A surface that mixes greasy side chains, exposed backbone and charges of both signs is awkward to bind, because a partner must cover the nonpolar parts without leaving polar groups unsatisfied. The site here, on a TonB C-terminal domain-containing protein from Hymenobacter, posed that problem to an antibody Fv. All structures and changes in binding came from computer prediction, and none was measured at the bench.

Target, possibly one domain of the full protein: MLPRFWQQTDTARRRESHQFYHFINSQLKYPGNTLRAGIDGILYVHLTIAATGAVSQAMIKRRELKAEGGEDSYAEKGYADLDAEVLRVARFLRFQPNGAATDTITIAYRFRMQ

Starting Fv, numbered sequentially along each chain: VH: QVQLQHSGGGLEQPGGSLRISCAASGFTVSKVAMSWVRQAPGKGLQWVSTISKGRGETHYADSVRGRFTVSRDTSKNMVYLQMNSLRVEDTALYYCVKVLRYFLFWGQGTLVTVSS VL: DIQMTQSPATLSVSPGETVTLSCRASQSLEDDLAWYRHKAGQAPMILVSGAAMRVSGAPARFSGSGYGTEFTLTITSLQSEDFAVYYCLQNNDKQTTFGQGTKVEVK

This is the structural model for those sequences.
């Protein structure tokens, strides 16, 4: 179960956010079509997290992506595959229970080629 | 779709010169970094030279600096490695590599043999 | 210049074993490190980017870790195609540096 790092301050927040993003990076794959298209950047995903810690909703909030140095014919599929991979990982995340309240966060998924 | 076709390899004597080249298709060579990487018989991969995207700044491994020159011709979408003052130690399979950070896209390579 | 040192140089193991390969950089790379598998006669294959992110096509048995100057690649349940040479790699604005390689061979 992942820590709710956004509920921490200072040193604890930094430590727990590093643990979170390390886990995320171990679960993500750089999609082949995305790579061929030269697509990199950041996807921002809005998560709705139940009191149980389950992710009840995940949706892409914002894309800060570019396609450079790649094959343009793969761009449409590359963007679609990237969205799918990010949402795949987001939906199986499990956070520590929080009693009674639904919570929300926006997390950044970074795919670097530059 | 990305293809890197090598040519120009062969046999040379120590002190000789050779130019190897790489024809790129599916992308524009000036929009990415292009590197030469070599592998000598029984050895690991060794970076040789890079020509950066855009302005085309050049960089060289210490072992080839002053002897090798990397260049490109954007109108023909070609990358070249001019190898002067060749040494036996330069014997290797030479790869032209499209570089996107640590993602490398390789051609088939061309063999350069330097022997008396 | 950045220097990359891999250990061990050679690793003799049996199929099904779990192995860990190490890479040390002469200066901090943060997480800008990749792992490649190179089988003779084939182009090198990227396995891990950004120290820990697998690239599509890389089997799940590969996992990377590390930050700064020390990095590892772990191969669980080693398969016959995994007997190869492994390289850590960094690329900055000036050079693409490979480690000297770790040869993983059949015991």
């Amino acid at each position: 179960m992942l820590p709710r790092f956004w509920q921490q301050t200072d040193t604890a927040r930094r430590r727990e956010s590093h643990q979170f993003y390390h886990f995320i990076n171990s679960q993500l794959k750089y999609p082949g079509n995305t790579l061929r298209a030269g697509i990199d950047g950041i996807l921002y995903v809005h998560l709705t997290i139940a009191a149980t810690g389950a992710v009840s909703q995940a949706m892409i909030k914002r894309r800060e992506l570019k396609a450079e140095g790649g094959e343009d014919s793969y761009a449409e599929k590359g963007y679609a595959d990237l969205d799918a991979e990010v949402l795949r990982v987001a939906r199986f995340l499990r956070f520590q229970p929080n009693g009674a309240a639904t919570d929300t966060i926006t997390i950044a998924y970074r795919f670097r080629m530059q | 779709q990305v293809q890197l076709q090598h040519s120009g390899g062969g046999l040379e004597q120590p002190g000789g010169s050779l130019r190897i080249s790489c024809a790129a298709s599916g992308f524009t060579v000036s929009k990415v970094a292009m590197s030469w990487v070599r592998q000598a018989p029984g050895k690991g991969l060794q970076w040789v030279s890079t020509i950066s995207k855009g302005r085309g700044e050049t960089h060289y491994a210490d072992s080839v600096r002053g002897r090798f020159t990397v260049s490109r011709d954007t109108s023909k979408n070609m990358v070249y490695l001019q190898m002067n003052s060749l040494r036996v130690e330069d014997t290797a399979l030479y790869y032209c590599v499209k570089v996107l950070r640590y993602f490398l896209f390789w051609g088939q390579g061309t063999l350069v043999t330097v022997s008396s | 210049d950045i220097q990359m040192t891999q250990s061990p140089a050679t690793l003799s193991v049996s199929p099904g074993e779990t192995v860990t390969l190490s890479c040390r950089a002469s200066q901090s790379l943060e997480d800008d490190l990749a792992w490649y598998r190179h089988k003779a006669g084939q182009a090198p294959m990227i396995l891990v980017s950004g120290a820990a992110m697998r690239v599509s096509g890389a089997p799940a048995r590969f996992s990377g870790s590390g930050y700064g100057t020390e990095f590892t690649l772990t191969i669980t349940s080693l398969q016959s195609e995994d007997f190869a040479v492994y390289y850590c790699l960094q690329n900055n604005d000036k050079q693409t540096t490979f480690g000297q390689g770790t040869k993983v061979e059949v015991k």

In the starting model, light-chain CDR-L2 lay along target N25 to P31. Heavy-chain CDR-H3 reached target Y30, L35, G69, R112 and M113, while heavy-chain K53 formed a salt bridge with target E68. Each step was made on the current lead, the best design up to that point.

## Step 1: light-chain 53

Mutating M to F at light-chain position 53 was predicted to destabilize the complex. The methionine, in CDR-L2, had packed against target N25, L28, K29, Y30 and F111, and the variant could not be placed reliably. A flexible chain may fit among these neighbours better than a rigid ring.

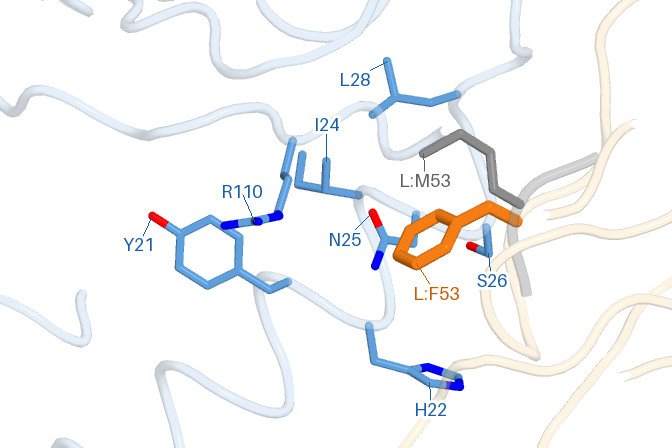
Light-chain M to F at position 53, overlaid on the earlier pose near target N25, S26 and L28, with the old side chain gray, the new one orange and target residues blue. In every panel, a dashed line is a polar contact in that particular model; only those that persist from model to model count as bonds in the text.

## Step 2: heavy-chain 98

The calculation disfavored K to E at heavy-chain position 98. This CDR-H3 lysine had donated a hydrogen bond to the backbone of target G69, and no dependable binding mode remained. Glutamate cannot donate that bond, and its charge probably suited a loop bearing E68 and E71 poorly.

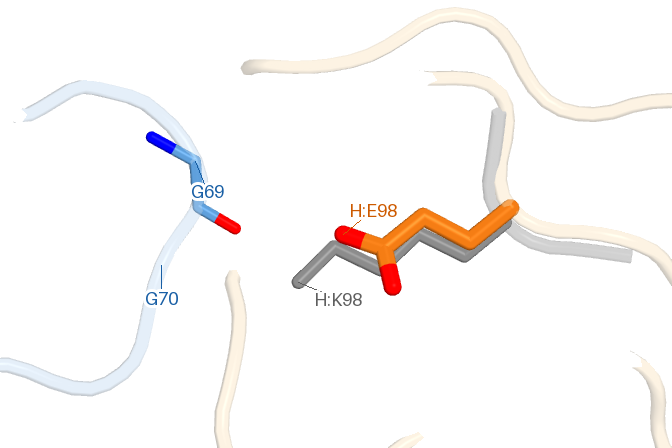
Heavy-chain K to E at position 98, overlaid on the earlier pose beside target G69 and G70.

## Step 3: light-chain 54

With R to Q at light-chain position 54, the Fv was less likely to bind, by the model. The arginine's backbone had hydrogen-bonded to that of target Y30. Glutamine could in principle do the same, so the contacts did not explain why its placement became uncertain.

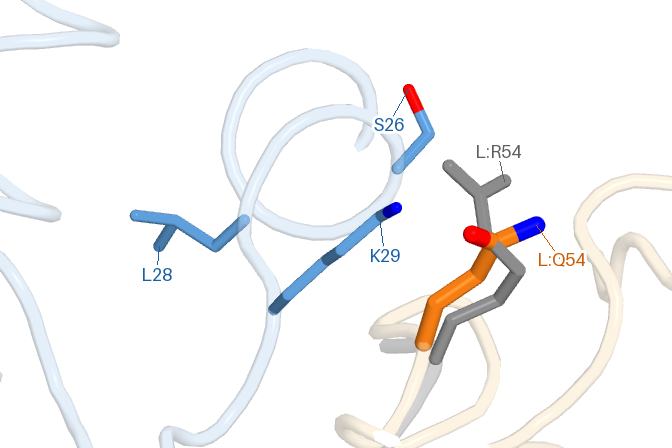
Light-chain R to Q at position 54, with target S26, L28 and K29.

## Step 4: heavy-chain 102 and 103

Two heavy-chain mutations, Y to L at position 102 and F to Y at position 103, were together predicted to be deleterious. In CDR-H3, Y102 had only grazed target R112, whereas F103 had packed against target Y30, L35 and M113. The variant had no well-defined pose. A hydroxyl in that largely nonpolar patch was a plausible cause, though neither mutation was tested alone.

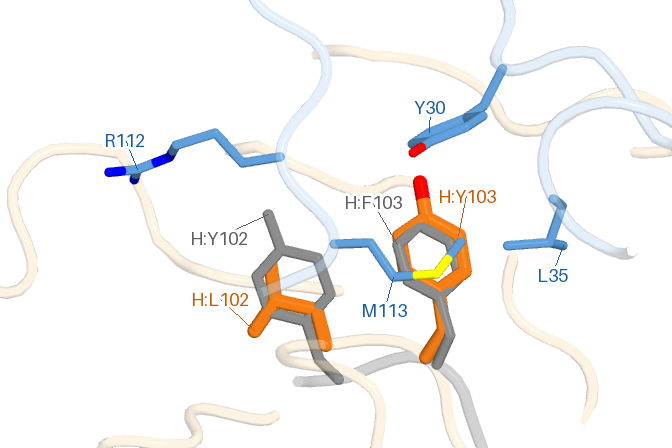
Heavy-chain Y to L at position 102 and F to Y at position 103, with target Y30, L35, R112 and M113.

## Step 5: light-chain 56

S to I at light-chain position 56 was disfavored by the calculation. The serine had rested against target P31 and made a second backbone hydrogen bond from CDR-L2 to target Y30. The model lost confidence in the complex, perhaps because branched isoleucine crowded this close approach.

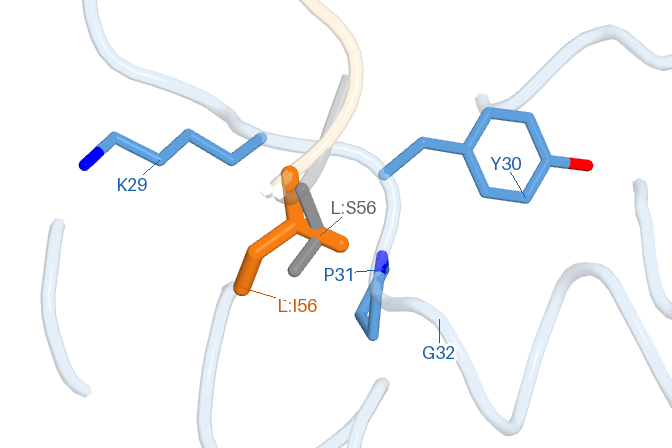
Light-chain S to I at position 56, with target K29, Y30, P31 and G32.

## Step 6: light-chain 54

Changing R to E at light-chain position 54 was predicted to destabilize the complex. As with glutamine, no reliable arrangement emerged. Both replacements removed a positive charge, but the arginine's only clear contact was its backbone bond to target Y30, so any role for charge was conjecture.

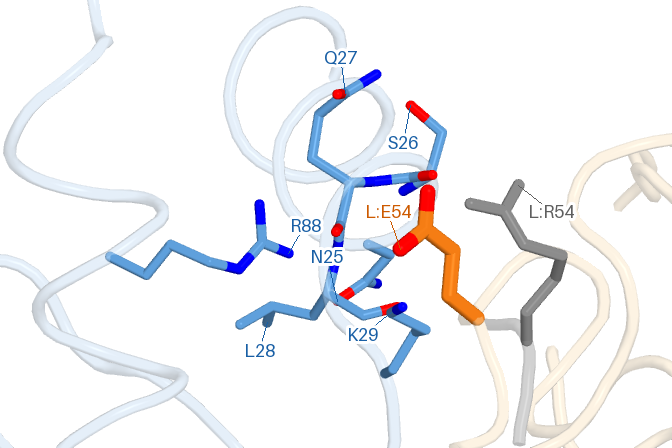
Light-chain R to E at position 54, overlaid on the earlier pose near target S26, L28, K29 and R88.

## Step 7: light-chain 95

Q to R at light-chain position 95 was predicted to be beneficial, and the variant became the current lead. Neither side chain at this CDR-L3 position touched the target consistently, leaving the gain unexplained by contacts.

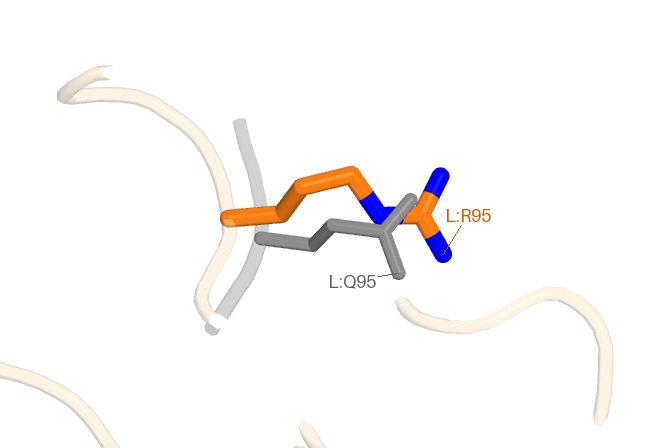
Light-chain Q to R at position 95, with no target residue near enough to draw.

## Step 8: light-chain 52

The calculation favored A to V at light-chain position 52, which was carried forward. Alanine had touched target S26, and valine reached both N25 and S26, probably filling space between CDR-L2 and the target helix. Elsewhere, heavy-chain R101 gained a hydrogen bond to the target R112 backbone and light-chain V55 met target Y30, while light-chain M53 lost touch with target F111.

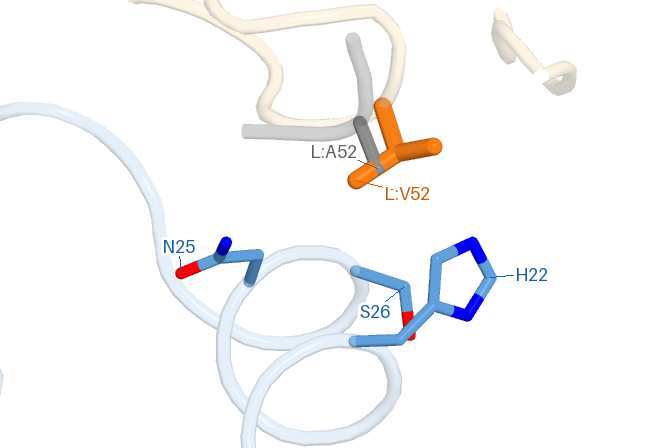
Light-chain A to V at position 52, with target H22, N25 and S26.

## Step 9: light-chain 54

R to F at light-chain position 54 made binding less likely, by the model. Phenylalanine kept the backbone bond to target Y30, added one to L28 and packed against K29. However, heavy-chain L100 lost target G69 and light-chain V55 lost target Y30. Local gains may have come at the expense of the wider fit.

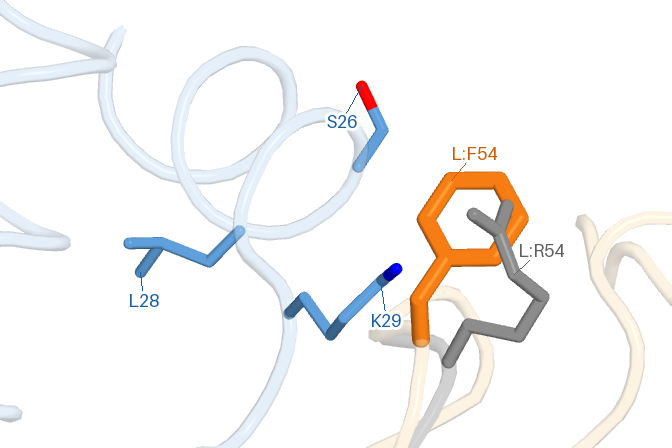
Light-chain R to F at position 54, with target S26, L28 and K29.

## Step 10: heavy-chain 29

V to I at heavy-chain position 29 was predicted to be neutral and was not kept. This CDR-H1 residue had no lasting target contact in either form, consistent with an extra carbon mattering little.

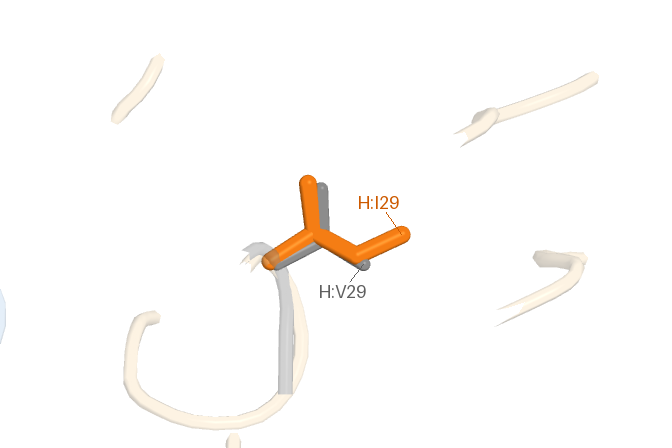
Heavy-chain V to I at position 29, with no target residue in range.

## Step 11: heavy-chain 100 and 103

Combining L to P at heavy-chain position 100 with F to Y at position 103 was predicted to destabilize the complex severely. L100 had packed against target G69 and M113, and F103 against Y30, L35 and M113. The variant could not be positioned with confidence. Proline may have bent CDR-H3, adding to any cost of the tyrosine hydroxyl.

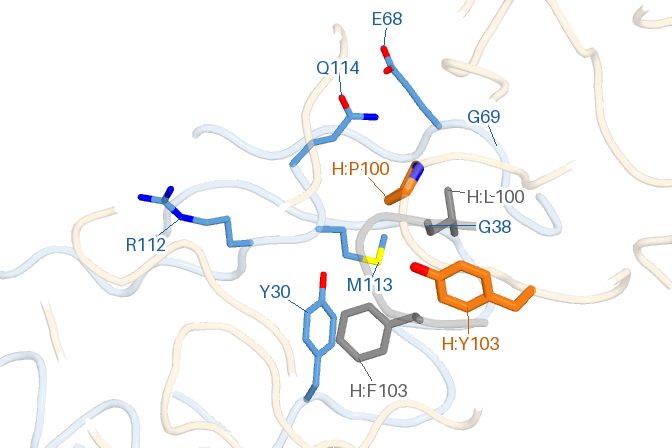
Heavy-chain L to P at position 100 and F to Y at position 103, with target Y30, G69 and M113.

## Step 12: heavy-chain 101 and light-chain 54

R to H at heavy-chain position 101, paired with R to P at light-chain position 54, was disfavored by the calculation. Histidine retained the packing on target R112 and M113 and the backbone bond to M113. It removed a positive charge beside R112 but lost the hydrogen bond to that residue's backbone.

Proline kept the backbone bond to target Y30. Light-chain V55 lost Y30, though other contacts appeared, including a salt bridge from heavy-chain K53 to target E68. Earlier results cast suspicion on replacing light-chain R54, without proving it responsible.

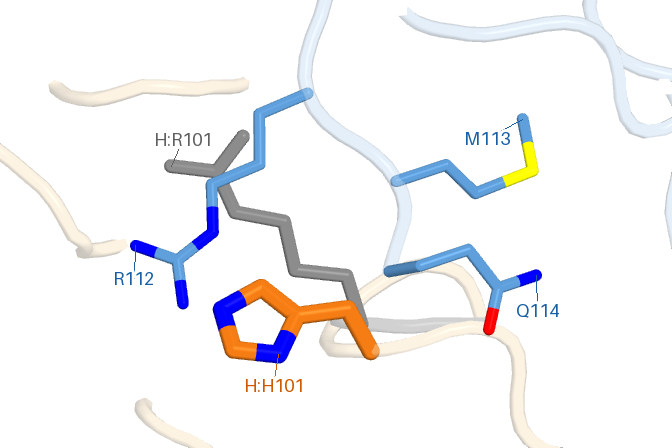
Heavy-chain R to H at position 101, with target R112, M113 and Q114.

## Step 13: heavy-chain 31 and 103

The heavy-chain pair K to R at position 31 and F to S at position 103 was predicted to be strongly deleterious. K31, in CDR-H1, had merely brushed target G69. No credible pose survived, more plausibly because small, polar serine could not cover target Y30, L35 and M113 as the ring had.

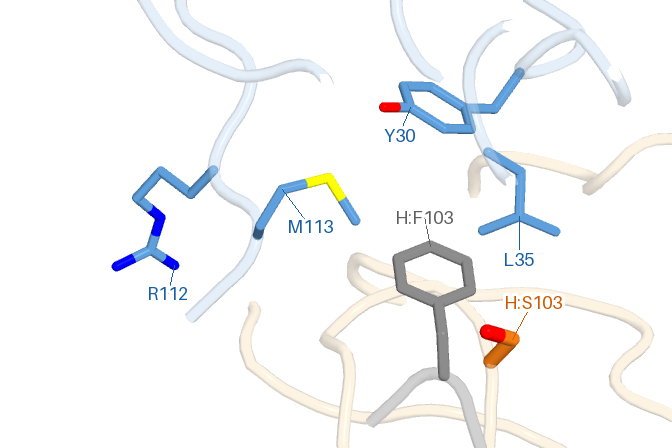
Heavy-chain F to S at position 103, with target Y30, L35, R112 and M113.

## Step 14: heavy-chain 53 and 103

With K to D at heavy-chain position 53 and F to M at position 103, the Fv was far less likely to bind, by the model. K53, in CDR-H2, had hydrogen-bonded to target Q114 in the current lead. Aspartate shortened that side chain and reversed its charge, while methionine offered target Y30, L35 and M113 a greasy surface but no flat ring. Either could have caused the uncertain placement that followed.

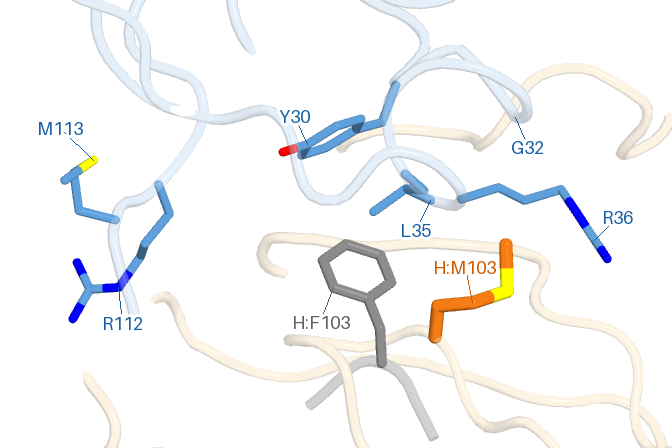
Heavy-chain F to M at position 103, with target Y30, L35 and M113.

## Step 15: heavy-chain 101 and 102

R to G at heavy-chain position 101 and Y to L at position 102 were jointly predicted to stabilize the complex, and both entered the current lead. Glycine gave up the arginine's packing and hydrogen bonds with target R112 and M113, only skimming M113 and Q114. Leucine lightly touched M113, where tyrosine had made no consistent contact.

Heavy-chain L100 gained target Q114 and light-chain M53 regained target F111. Contacts from heavy-chain K53 to Q114, light-chain V55 to Y30 and light-chain Y67 to H18 disappeared. Less repulsion from target R112 and a more flexible loop may have helped, but credit belonged to the pair, since the histidine variant had also removed that charge.

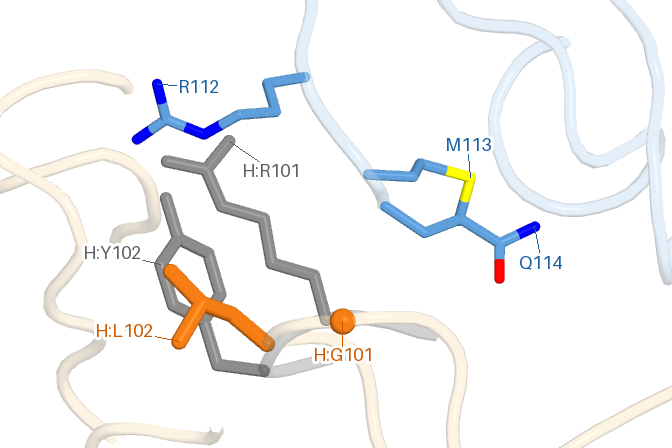
Heavy-chain R to G at position 101 and Y to L at position 102, with target R112, M113 and Q114.

## Step 16: heavy-chain 30 and light-chain 91

S to T at heavy-chain position 30 with N to S at light-chain position 91 was predicted to be neutral, and neither was retained. These CDR-H1 and CDR-L3 positions made no persistent target contact before or after. A backbone hydrogen bond appeared between heavy-chain G101 and target M113 without evident benefit.

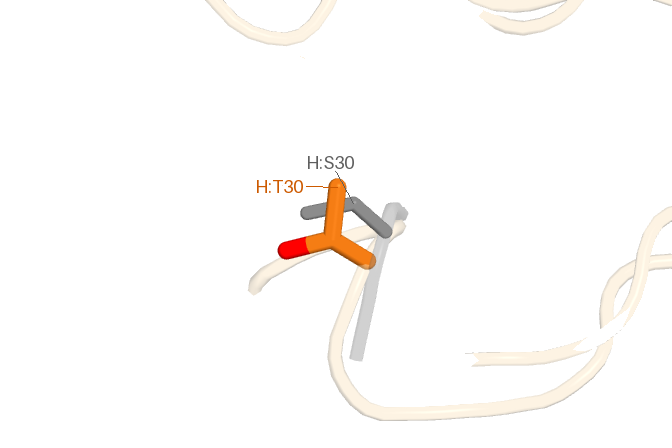
Heavy-chain S to T at position 30, with no target residue close enough to show.

## Step 17: heavy-chain 98

The calculation strongly disfavored K to L at heavy-chain position 98. Leucine, like glutamate, could not supply the side-chain hydrogen bond to the target G69 backbone, and the pose again became unreliable. That an uncharged replacement also fared poorly suggested the lysine's amine itself mattered.

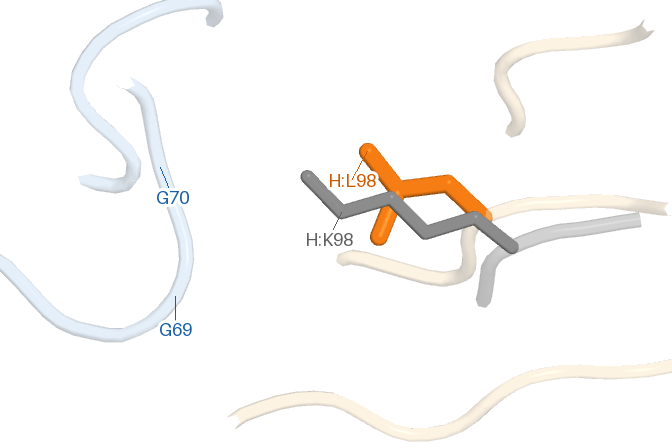
Heavy-chain K to L at position 98, with target G69 and G70.

## The resulting design

The best design came from step 15 and carried light-chain V52 and R95 with heavy-chain G101 and L102. It had a confidently modelled interface and was predicted to be far more likely to bind than the starting Fv.

Its sequence: VH: QVQLQHSGGGLEQPGGSLRISCAASGFTVSKVAMSWVRQAPGKGLQWVSTISKGRGETHYADSVRGRFTVSRDTSKNMVYLQMNSLRVEDTALYYCVKVLGLFLFWGQGTLVTVSS VL: DIQMTQSPATLSVSPGETVTLSCRASQSLEDDLAWYRHKAGQAPMILVSGAVMRVSGAPARFSGSGYGTEFTLTITSLQSEDFAVYYCLQNNDKRTTFGQGTKVEVK

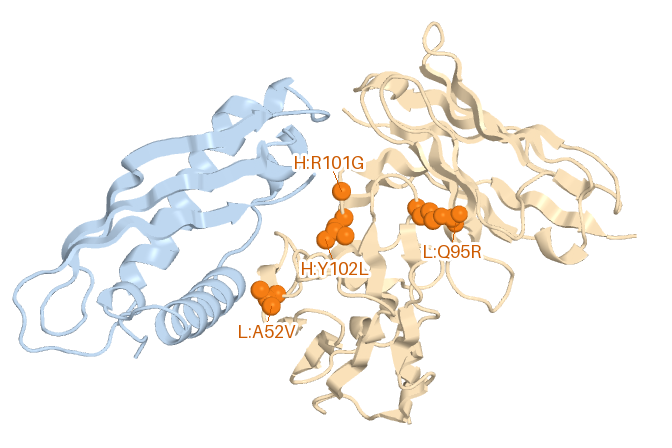
The whole final complex, with the target pale blue, the Fv pale orange and side chains differing from the start as orange spheres.

## What this target wants

The predictions favored two nonpolar anchors: flexible light-chain M53 against target L28, K29, Y30 and F111, and aromatic heavy-chain F103 against target Y30, L35 and M113, flanked by heavy-chain L100 and F105. Every variant replacing F103 fared worse, although each carried a second mutation.

They also favored backbone pairing with target Y30 through light-chain R54 and a small S56, valine at light-chain 52 against the target helix, and lysine at heavy-chain 98 donating to target G69. Near target R112, they preferred heavy-chain G101 and L102 together, and in the final model light-chain D31 and D32 formed salt bridges with that arginine. Light-chain R95 was favored for reasons the contacts did not reveal.

The calculations argued against a ring at light-chain 53, branched bulk at light-chain 56, and replacing light-chain R54 or heavy-chain K98. Added contacts alone did not guarantee better predicted binding.